The starting design was a 63-residue minibinder that lay with its third helix against a JAB domain-containing protein from the TACK group, supported by its first helix. All structures and outcomes described here were computed rather than measured, and may be mistaken.

Starting design: NEEEARKIVKEVARLLKEGKISSEEALYYIMSELQKKFPGLEFYEIYILAHQMFQIAEMLASQ

Target: MKIYFCENVLYSLLSYARDMHPREIFLLLRGKRFRDGFLIYEFLFPPLTTLGKGFVSFNPSMIPIDLTIIGSLHSHPSGILEPSVEDYSGMYGVIMVIIAYPYNGVDCIAVFDKDGRHVHFEVVESSKC

Predicted structure:
């Protein structure tokens, strides 16, 4: 499985993480079938709180069961691009995206599957989204 | 048919909380139920929905 990011979406996410730093962010990611994988074309603010506690920080009945939500994203103010054990219990969907300080490009982004394996990703120009 | 999906989630949460099924069994059960109740779904759609439903069920079981 491969992941693609719409360029404008990805850079909006990096910019938002920078603005909130050192506060952690947590967002849901919409995706659709694209080439040999999925294209992330939109993000959502989860309902209720944005304390950066991840998926477990809000009411289960308010979490959407929605085919288009393929994963979640959270930030690491520490700069570490590896998931913690706690990150897996906080993810939603089938992929986990971590973005890390200094949030300045693709070197600050990592994508993982449910098993903790790295998932390859590419950036797609916004006109193709 | 989100209502049907939420019914499955509640049943799985109950079984998980009672220790009657494992996480792997729960996921397999959810995927099987989705296939039966929504036969038009492709495998990748079942995969995405099942993981969402399982993650919600785990939250409910831990309450």
């Amino acid at each position: 499985m491969k992941i693609y990011f719409c360029e404008n979406v990805l850079y909006s996410l990096l910019s938002y993480a920078r603005d909130m730093h050192p506060r952690e962010i947590f967002l849901l990611l919409r995706g659709k079938r694209f080439r040999d994988g999925f294209l992330i074309y939109e993000f959502l603010f989860p309902p209720l709180t944005t304390l950066g506690k991840g998926f477990v920080s809000f009411n289960p009945s308010m979490i959407p069961i929605d085919l288009t939500i393929i994963g979640s994203l959270h930030s690491h103010p520490s700069g570490i691009l590896e998931p913690s054990v706690e990150d897996y219990s906080g993810m939603y969907g089938v992929i986990m995206v971590i973005i890390a300080y200094p949030y300045n490009g693709v070197d600050c982004i990592a994508v993982f599957d449910k098993d903790g394996r790295h998932v390859h990703f590419e950036v797609v120009e916004s006109s193709k989204c | 048919n989100e209502e049907e999906a939420r019914k499955i989630v509640k049943e799985v949460a109950r079984l998980l909380k009672e220790g009657k099924i494992s996480s792997e069994e729960a996921l397999y059960y959810i995927m099987s139920e989705l296939q039966k109740k929504f036969p038009g779904l492709e495998f990748y759609e079942i995969y995405i929905l099942a993981h969402q439903m399982f993650q919600i069920a785990e939250m409910l079981a831990s309450q």

Helix 3 ran from the target's strand residues Arg33 and Phe38 across loops bearing Pro60, Ile65, Leu67, Tyr92 and Val94. Binder Arg6, Gln52 and Gln55 formed hydrogen bonds to the target backbone. All substitutions were in the binder.

Trial 1 introduced p.Glu2Val/p.Arg6Trp/p.Glu45Met. Glu2 had grazed target Ile65, Arg6 had rested on it and hydrogen-bonded to the target's Ile63 backbone, and Glu45 had touched target Leu67. When these substitutions were applied, predicted binding fell sharply. The variant could not be placed reliably. Losing the arginine's hydrogen bond may have contributed, although its effect was not isolated.

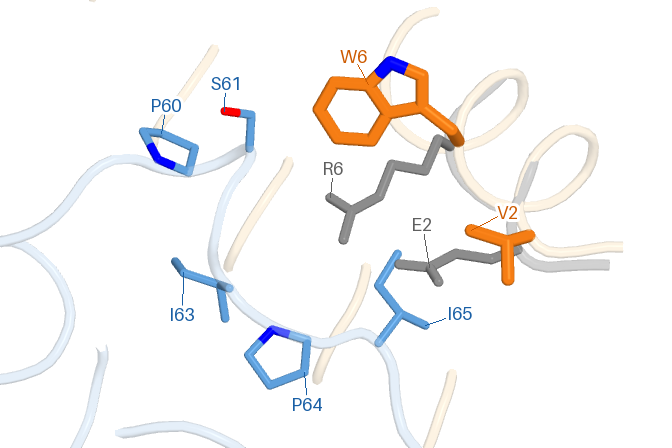
Binder p.Arg6Trp/p.Glu2Val overlaid on the earlier pose near target Ile63 and Ile65, with old side chains gray, new ones orange and target residues blue. In every panel, a dashed line is a polar contact in that particular model; the text goes by what most predictions agree on, which may be fewer bonds.

Trial 2 tested p.Val9Trp/p.Ile48Phe. Val9 had just reached target Ile65, while Ile48 had sat among target Phe38, Leu67 and Val94. The main finding was a greatly weakened predicted interaction. No dependable binding geometry emerged, perhaps because one or both aromatic rings were too large for the available space.

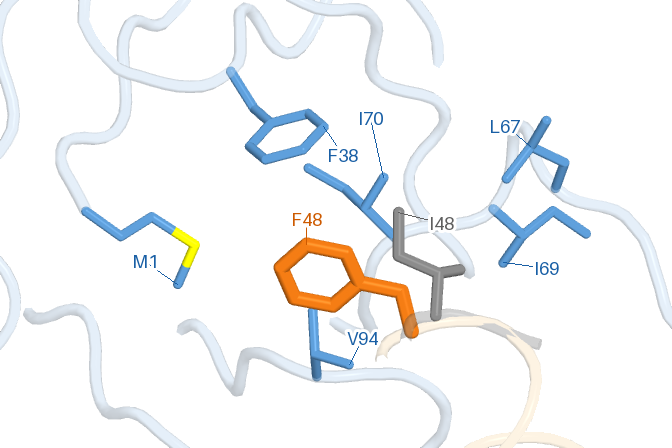
Binder p.Ile48Phe overlaid on the earlier pose, with target Phe38, Leu67 and Val94.

Trial 3 made p.Leu15Met in helix 1, where the leucine had no persistent target contact. The variant was predicted to bind more tightly than the starting design and became the best design so far. Met15 also stayed clear of the target, so the contacts did not explain the gain.

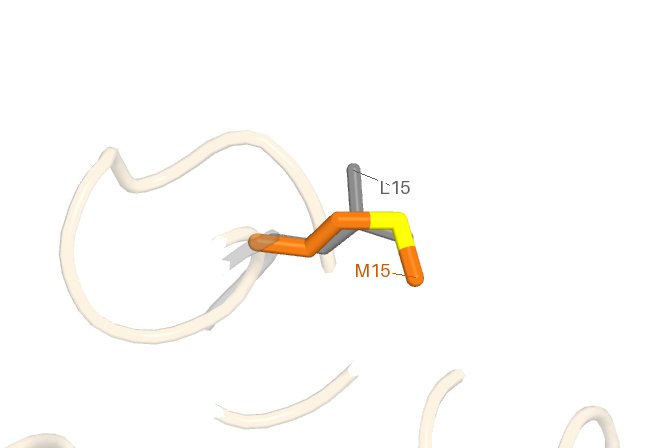
Binder p.Leu15Met, with no target residue close enough to be drawn.

Trial 4 combined p.Tyr47Arg/p.His51Asn in helix 3. Both original residues had touched target Val94, and His51 had also met target Lys114. Of the two designs, the better predicted binder was the best design so far. Asn51 added hydrogen bonds to target Lys114 and the Gly93 backbone, but Arg47 made no lasting contact. Binder Arg6 also lost a bond to the target's Pro60 backbone, and binder Ile56 left target Tyr92. These losses may have outweighed the polar gains.

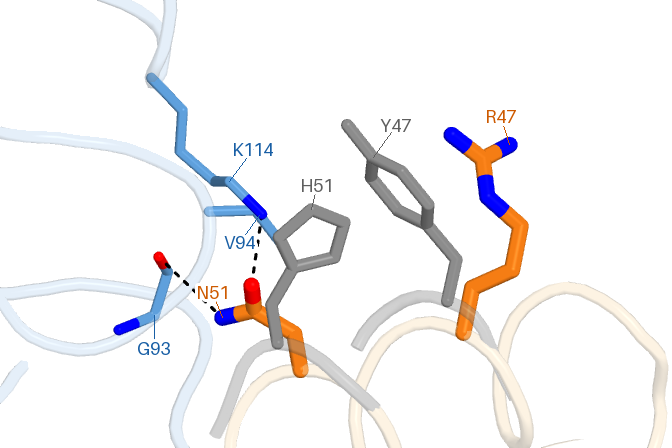
Binder p.His51Asn/p.Tyr47Arg with target Gly93, Val94 and Lys114.

Trial 5 introduced p.Glu2Val/p.Gln52Ser. Glu2 had brushed target Pro64 and Ile65. Gln52, midway along helix 3, had hydrogen-bonded to the target backbone at Asp66 and Ile69 and leaned on target Tyr92. With this pair applied, computed binding dropped steeply, leaving no trustworthy pose. Serine was probably too short to bridge the same backbone groups.

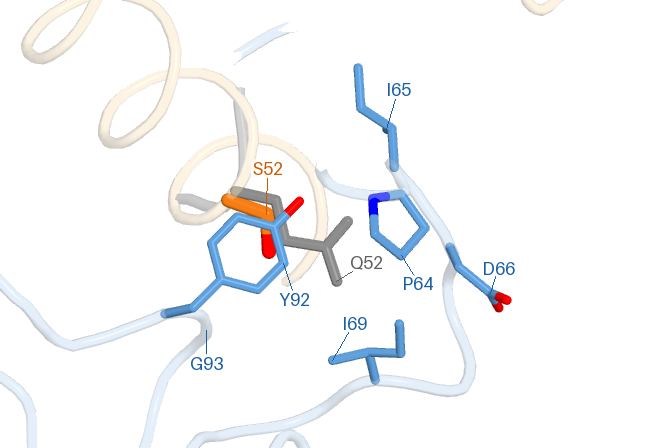
Binder p.Gln52Ser overlaid on the earlier pose, with target Asp66, Ile69 and Tyr92.

Trial 6 examined p.Tyr47Arg/p.Leu49Val, replacing residues that had covered target Val94 and Leu67, respectively. The key result was a much weaker modelled interaction. The binder's placement became uncertain, plausibly because both substitutions withdrew nonpolar surface from hydrophobic partners.

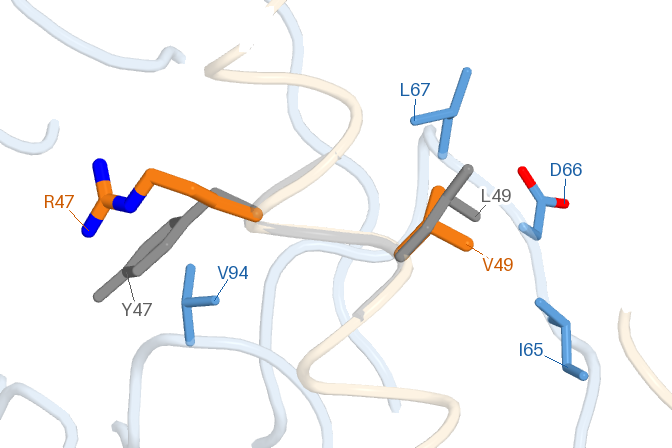
Binder p.Tyr47Arg/p.Leu49Val overlaid on the earlier pose, with target Leu67 and Val94.

Trial 7 tested p.Gln52Glu/p.Leu60Tyr. Gln52 had bridged the target's Asp66 and Ile69 backbone, and Leu60, near the end of helix 3, had rested on target Pro60. The variant was predicted to bind far less tightly than the best design so far, and yielded no reliable complex. Charged glutamate cannot donate hydrogen bonds as glutamine does, a possible cause, though the bulkier tyrosine could also have interfered.

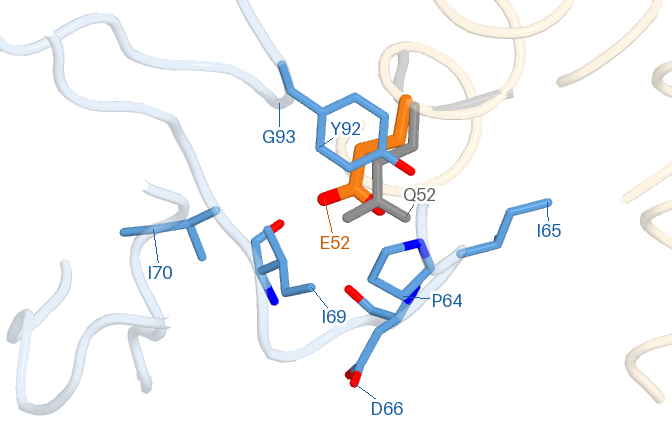
Binder p.Gln52Glu overlaid on the earlier pose, with target Asp66, Ile69 and Tyr92.

Trial 8 made p.Ala5Met/p.Tyr47Trp. Ala5 in helix 1 had contacted target Ile65, and Tyr47 had contacted target Val94. Between this variant and the best design so far, the better predicted binder was the variant, and both substitutions were carried forward. Met5 stayed against target Ile65, while Trp47 kept target Val94 and also reached target Met1. Larger nonpolar side chains may have buried more surface, but neither could be credited alone.

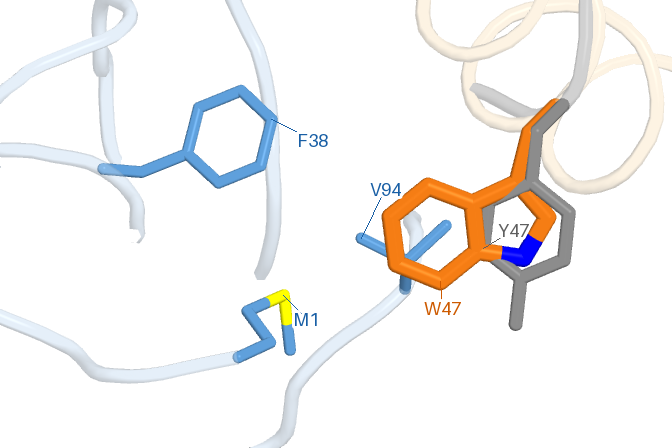
Binder p.Tyr47Trp with target Met1, Phe38 and Val94.

Trial 9 combined p.Glu42Asp/p.Tyr44Glu/p.His51Ser. Glu42, in the loop before helix 3, had scarcely reached target Arg33. Tyr44 had lain against target Arg33 and Phe38, and His51 against target Val94 and Lys114. When the three were applied, predicted binding rose, and all were retained. Asp42 and Glu44 both formed salt bridges with target Arg33, Ser51 hydrogen-bonded to target Lys114, and binder Arg6 gained a bond to the target's Ser61 backbone. Better pairing with the target's positive charges probably helped, although the contributions were not separated.

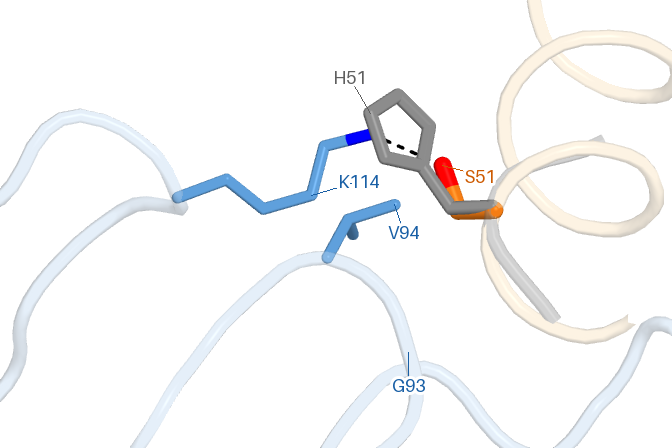
Binder p.His51Ser with target Gly93, Val94 and Lys114.

Trial 10 introduced p.Glu2Leu/p.Ile48Trp. Glu2 had skimmed target Pro64 and Ile65, and Ile48 had fitted against target Phe38 and Leu67. The point to note was a severe weakening of the predicted interaction. No convincing pose was found. As in trial 2, an aromatic ring at position 48 may have crowded the interface.

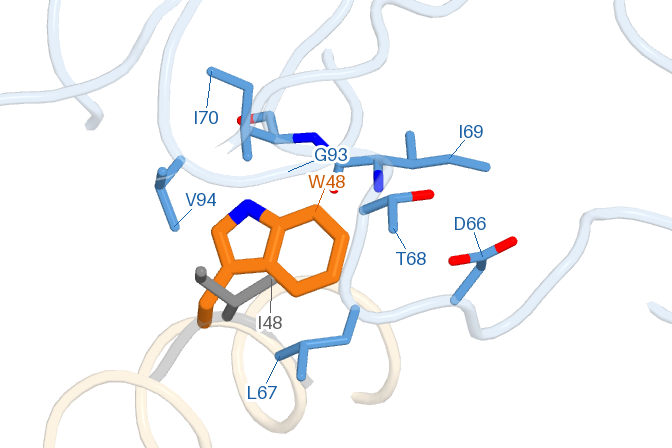
Binder p.Ile48Trp overlaid on the earlier pose, with target Leu67, Ile70 and Val94.

Trial 11 examined p.Glu2Asp/p.Ile48Gln/p.Leu60Phe. Glu2 had lightly touched target Pro64 and Ile65, Ile48 had met target Phe38 and Leu67, and Leu60 had met target Pro60. This variant was expected to bind far less tightly than the best design so far. Asp2 remained peripheral, Gln48 kept the same neighbours and Phe60 added target Ser61, but binder Trp47 and Ser51 lost their packing against target Met1 and Lys114, respectively. A polar amide at position 48 may have suited its hydrophobic surroundings poorly despite touching them.

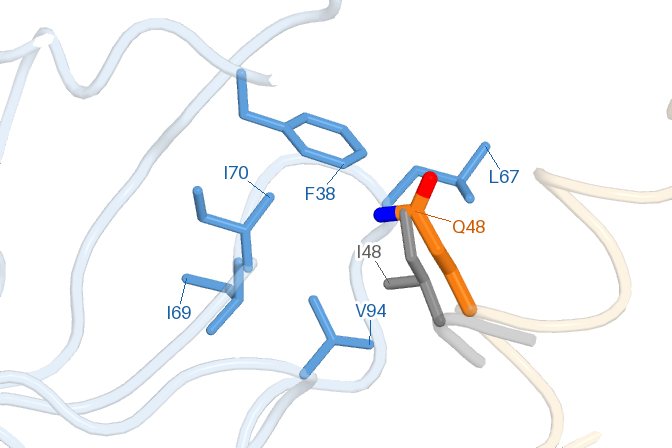
Binder p.Ile48Gln with target Phe38, Leu67 and Val94.

Trial 12 made p.Ile56Leu, at a helix 3 position bordered by target Pro60, Ile65 and Tyr92. Neither the variant nor the best design so far was clearly the better predicted binder, and isoleucine was kept. Leu56 preserved those contacts and added target Ile63, while binder Arg6 lost its bond to target Ser61. The site appeared to tolerate either similarly sized aliphatic side chain.

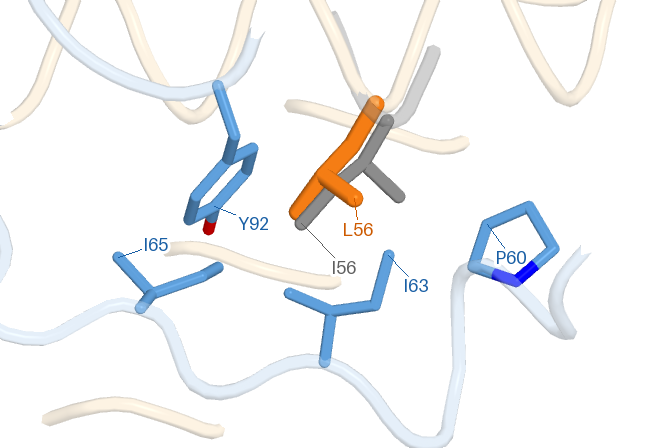
Binder p.Ile56Leu with target Pro60, Ile63, Ile65 and Tyr92.

Trial 13 tested p.Gln52Asn/p.Gln55Lys. Both glutamines had touched target Tyr92 and bonded to the target backbone, Gln52 at Asp66 and Ile69, and Gln55 at Gly93. Once they were replaced, modelled binding fell greatly. Asn52 bonded to the backbone of target Ile69 and Gly93, giving up Asp66, and Lys55 bonded to that of target Ser89. Packing shifted too, with binder Ile48 trading target Leu67 for Val94. The new bonds may have seated the helix less favorably.

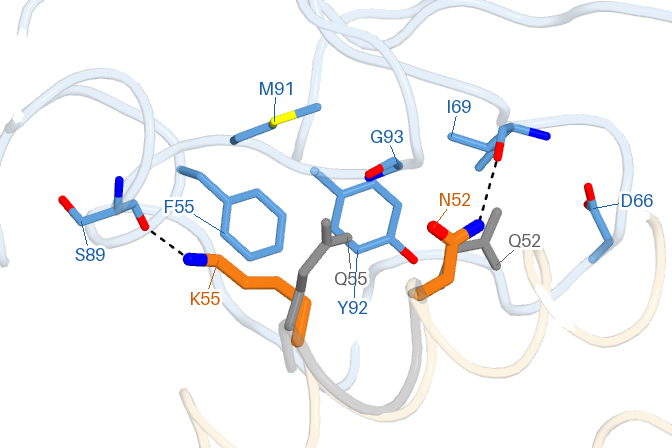
Binder p.Gln52Asn/p.Gln55Lys with target Asp66, Ile69, Ser89, Tyr92 and Gly93.

Trial 14 introduced p.Ser51Phe, replacing a serine that had touched and hydrogen-bonded to target Lys114. The essential effect was a weaker predicted interaction. Phe51 lay against target Gly93, Val94 and Lys114 without that bond, and binder Trp47 moved from target Met1 and Val94 to Lys114. The ring probably cost both a useful polar contact and its neighbour's fit.

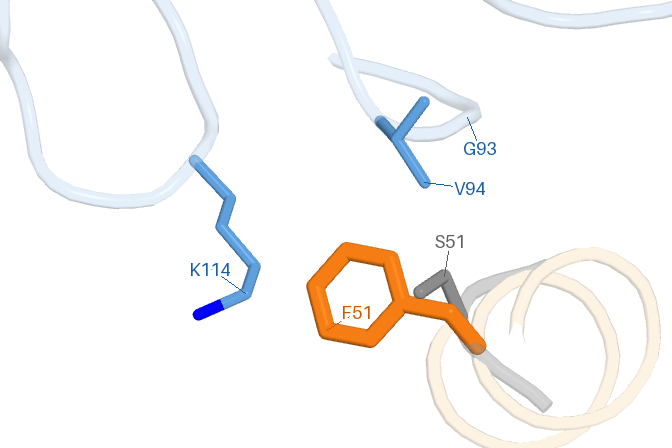
Binder p.Ser51Phe with target Gly93, Val94 and Lys114.

Trial 15 examined p.Gln52Ala, removing the amide that had linked the target's Asp66 and Ile69 backbone beside Tyr92. The variant was computed to bind far less tightly than the best design so far, and could not be positioned with confidence. This single substitution isolated the importance of Gln52, and suggested that its loss had also contributed in trials 5, 7 and 13.

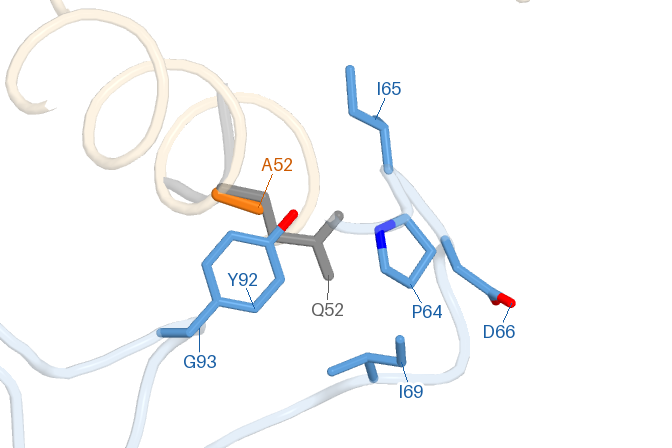
Binder p.Gln52Ala overlaid on the earlier pose, with target Asp66, Ile69 and Tyr92.

Trial 16 made p.Leu49Ala, where the leucine had rested against target Leu67. Of the two designs, the best design so far was the stronger predicted binder. Ala49 hardly reached target Leu67, and a new contact between binder Glu2 and target Ile65 apparently did not make up for the lost hydrophobic packing.

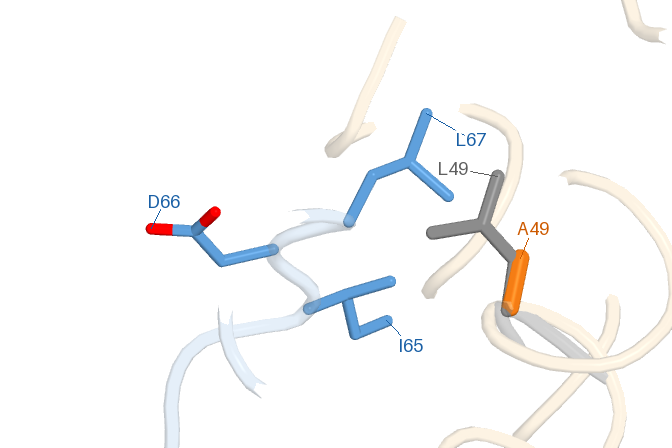
Binder p.Leu49Ala with target Ile65, Asp66 and Leu67.

The overall best design came from trial 9 and carried p.Ala5Met/p.Leu15Met/p.Glu42Asp/p.Tyr44Glu/p.Tyr47Trp/p.His51Ser. It was predicted to bind far better than the starting design, with a confidently modelled interface.

Final design: NEEEMRKIVKEVARMLKEGKISSEEALYYIMSELQKKFPGLDFEEIWILASQMFQIAEMLASQ

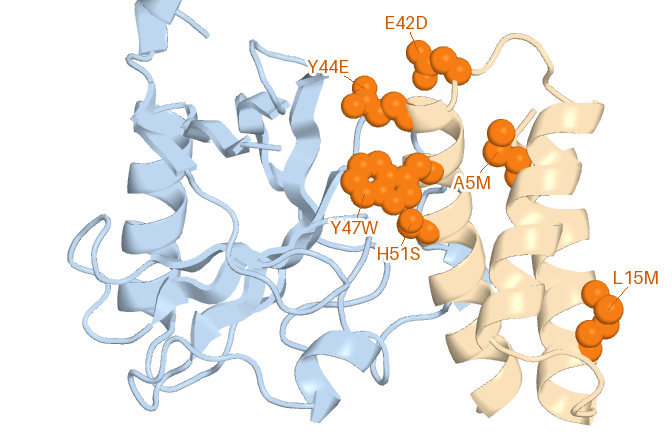
The whole final complex, with the target pale blue, the binder pale orange and side chains that differ from the start as orange spheres.

Taken together, the predictions favored a helix that combined hydrogen bonds to the target backbone with closely fitted hydrophobic packing. The clearest requirement was glutamine at binder position 52, bridging target Asp66 and Ile69. Binder Arg6 and Gln55 supplied further backbone bonds, though neither was tested alone. The favored aliphatic residues were Ile48 against target Phe38 and Leu67, Leu49 against target Leu67, and isoleucine or leucine at position 56.

Around this core, the predictions favored, in combination, Met5 on target Ile65, Trp47 on target Met1 and Val94, acidic residues at 42 and 44 facing target Arg33, and a small polar serine at 51 beside target Lys114. Binder Met15 helped for reasons that remained unclear. The predictions disfavored alanine at 49 or 52 and phenylalanine at 51. On the less direct evidence of combined substitutions, they also argued against other replacements of Gln52, aromatic or polar residues at 48, and arginine at 47.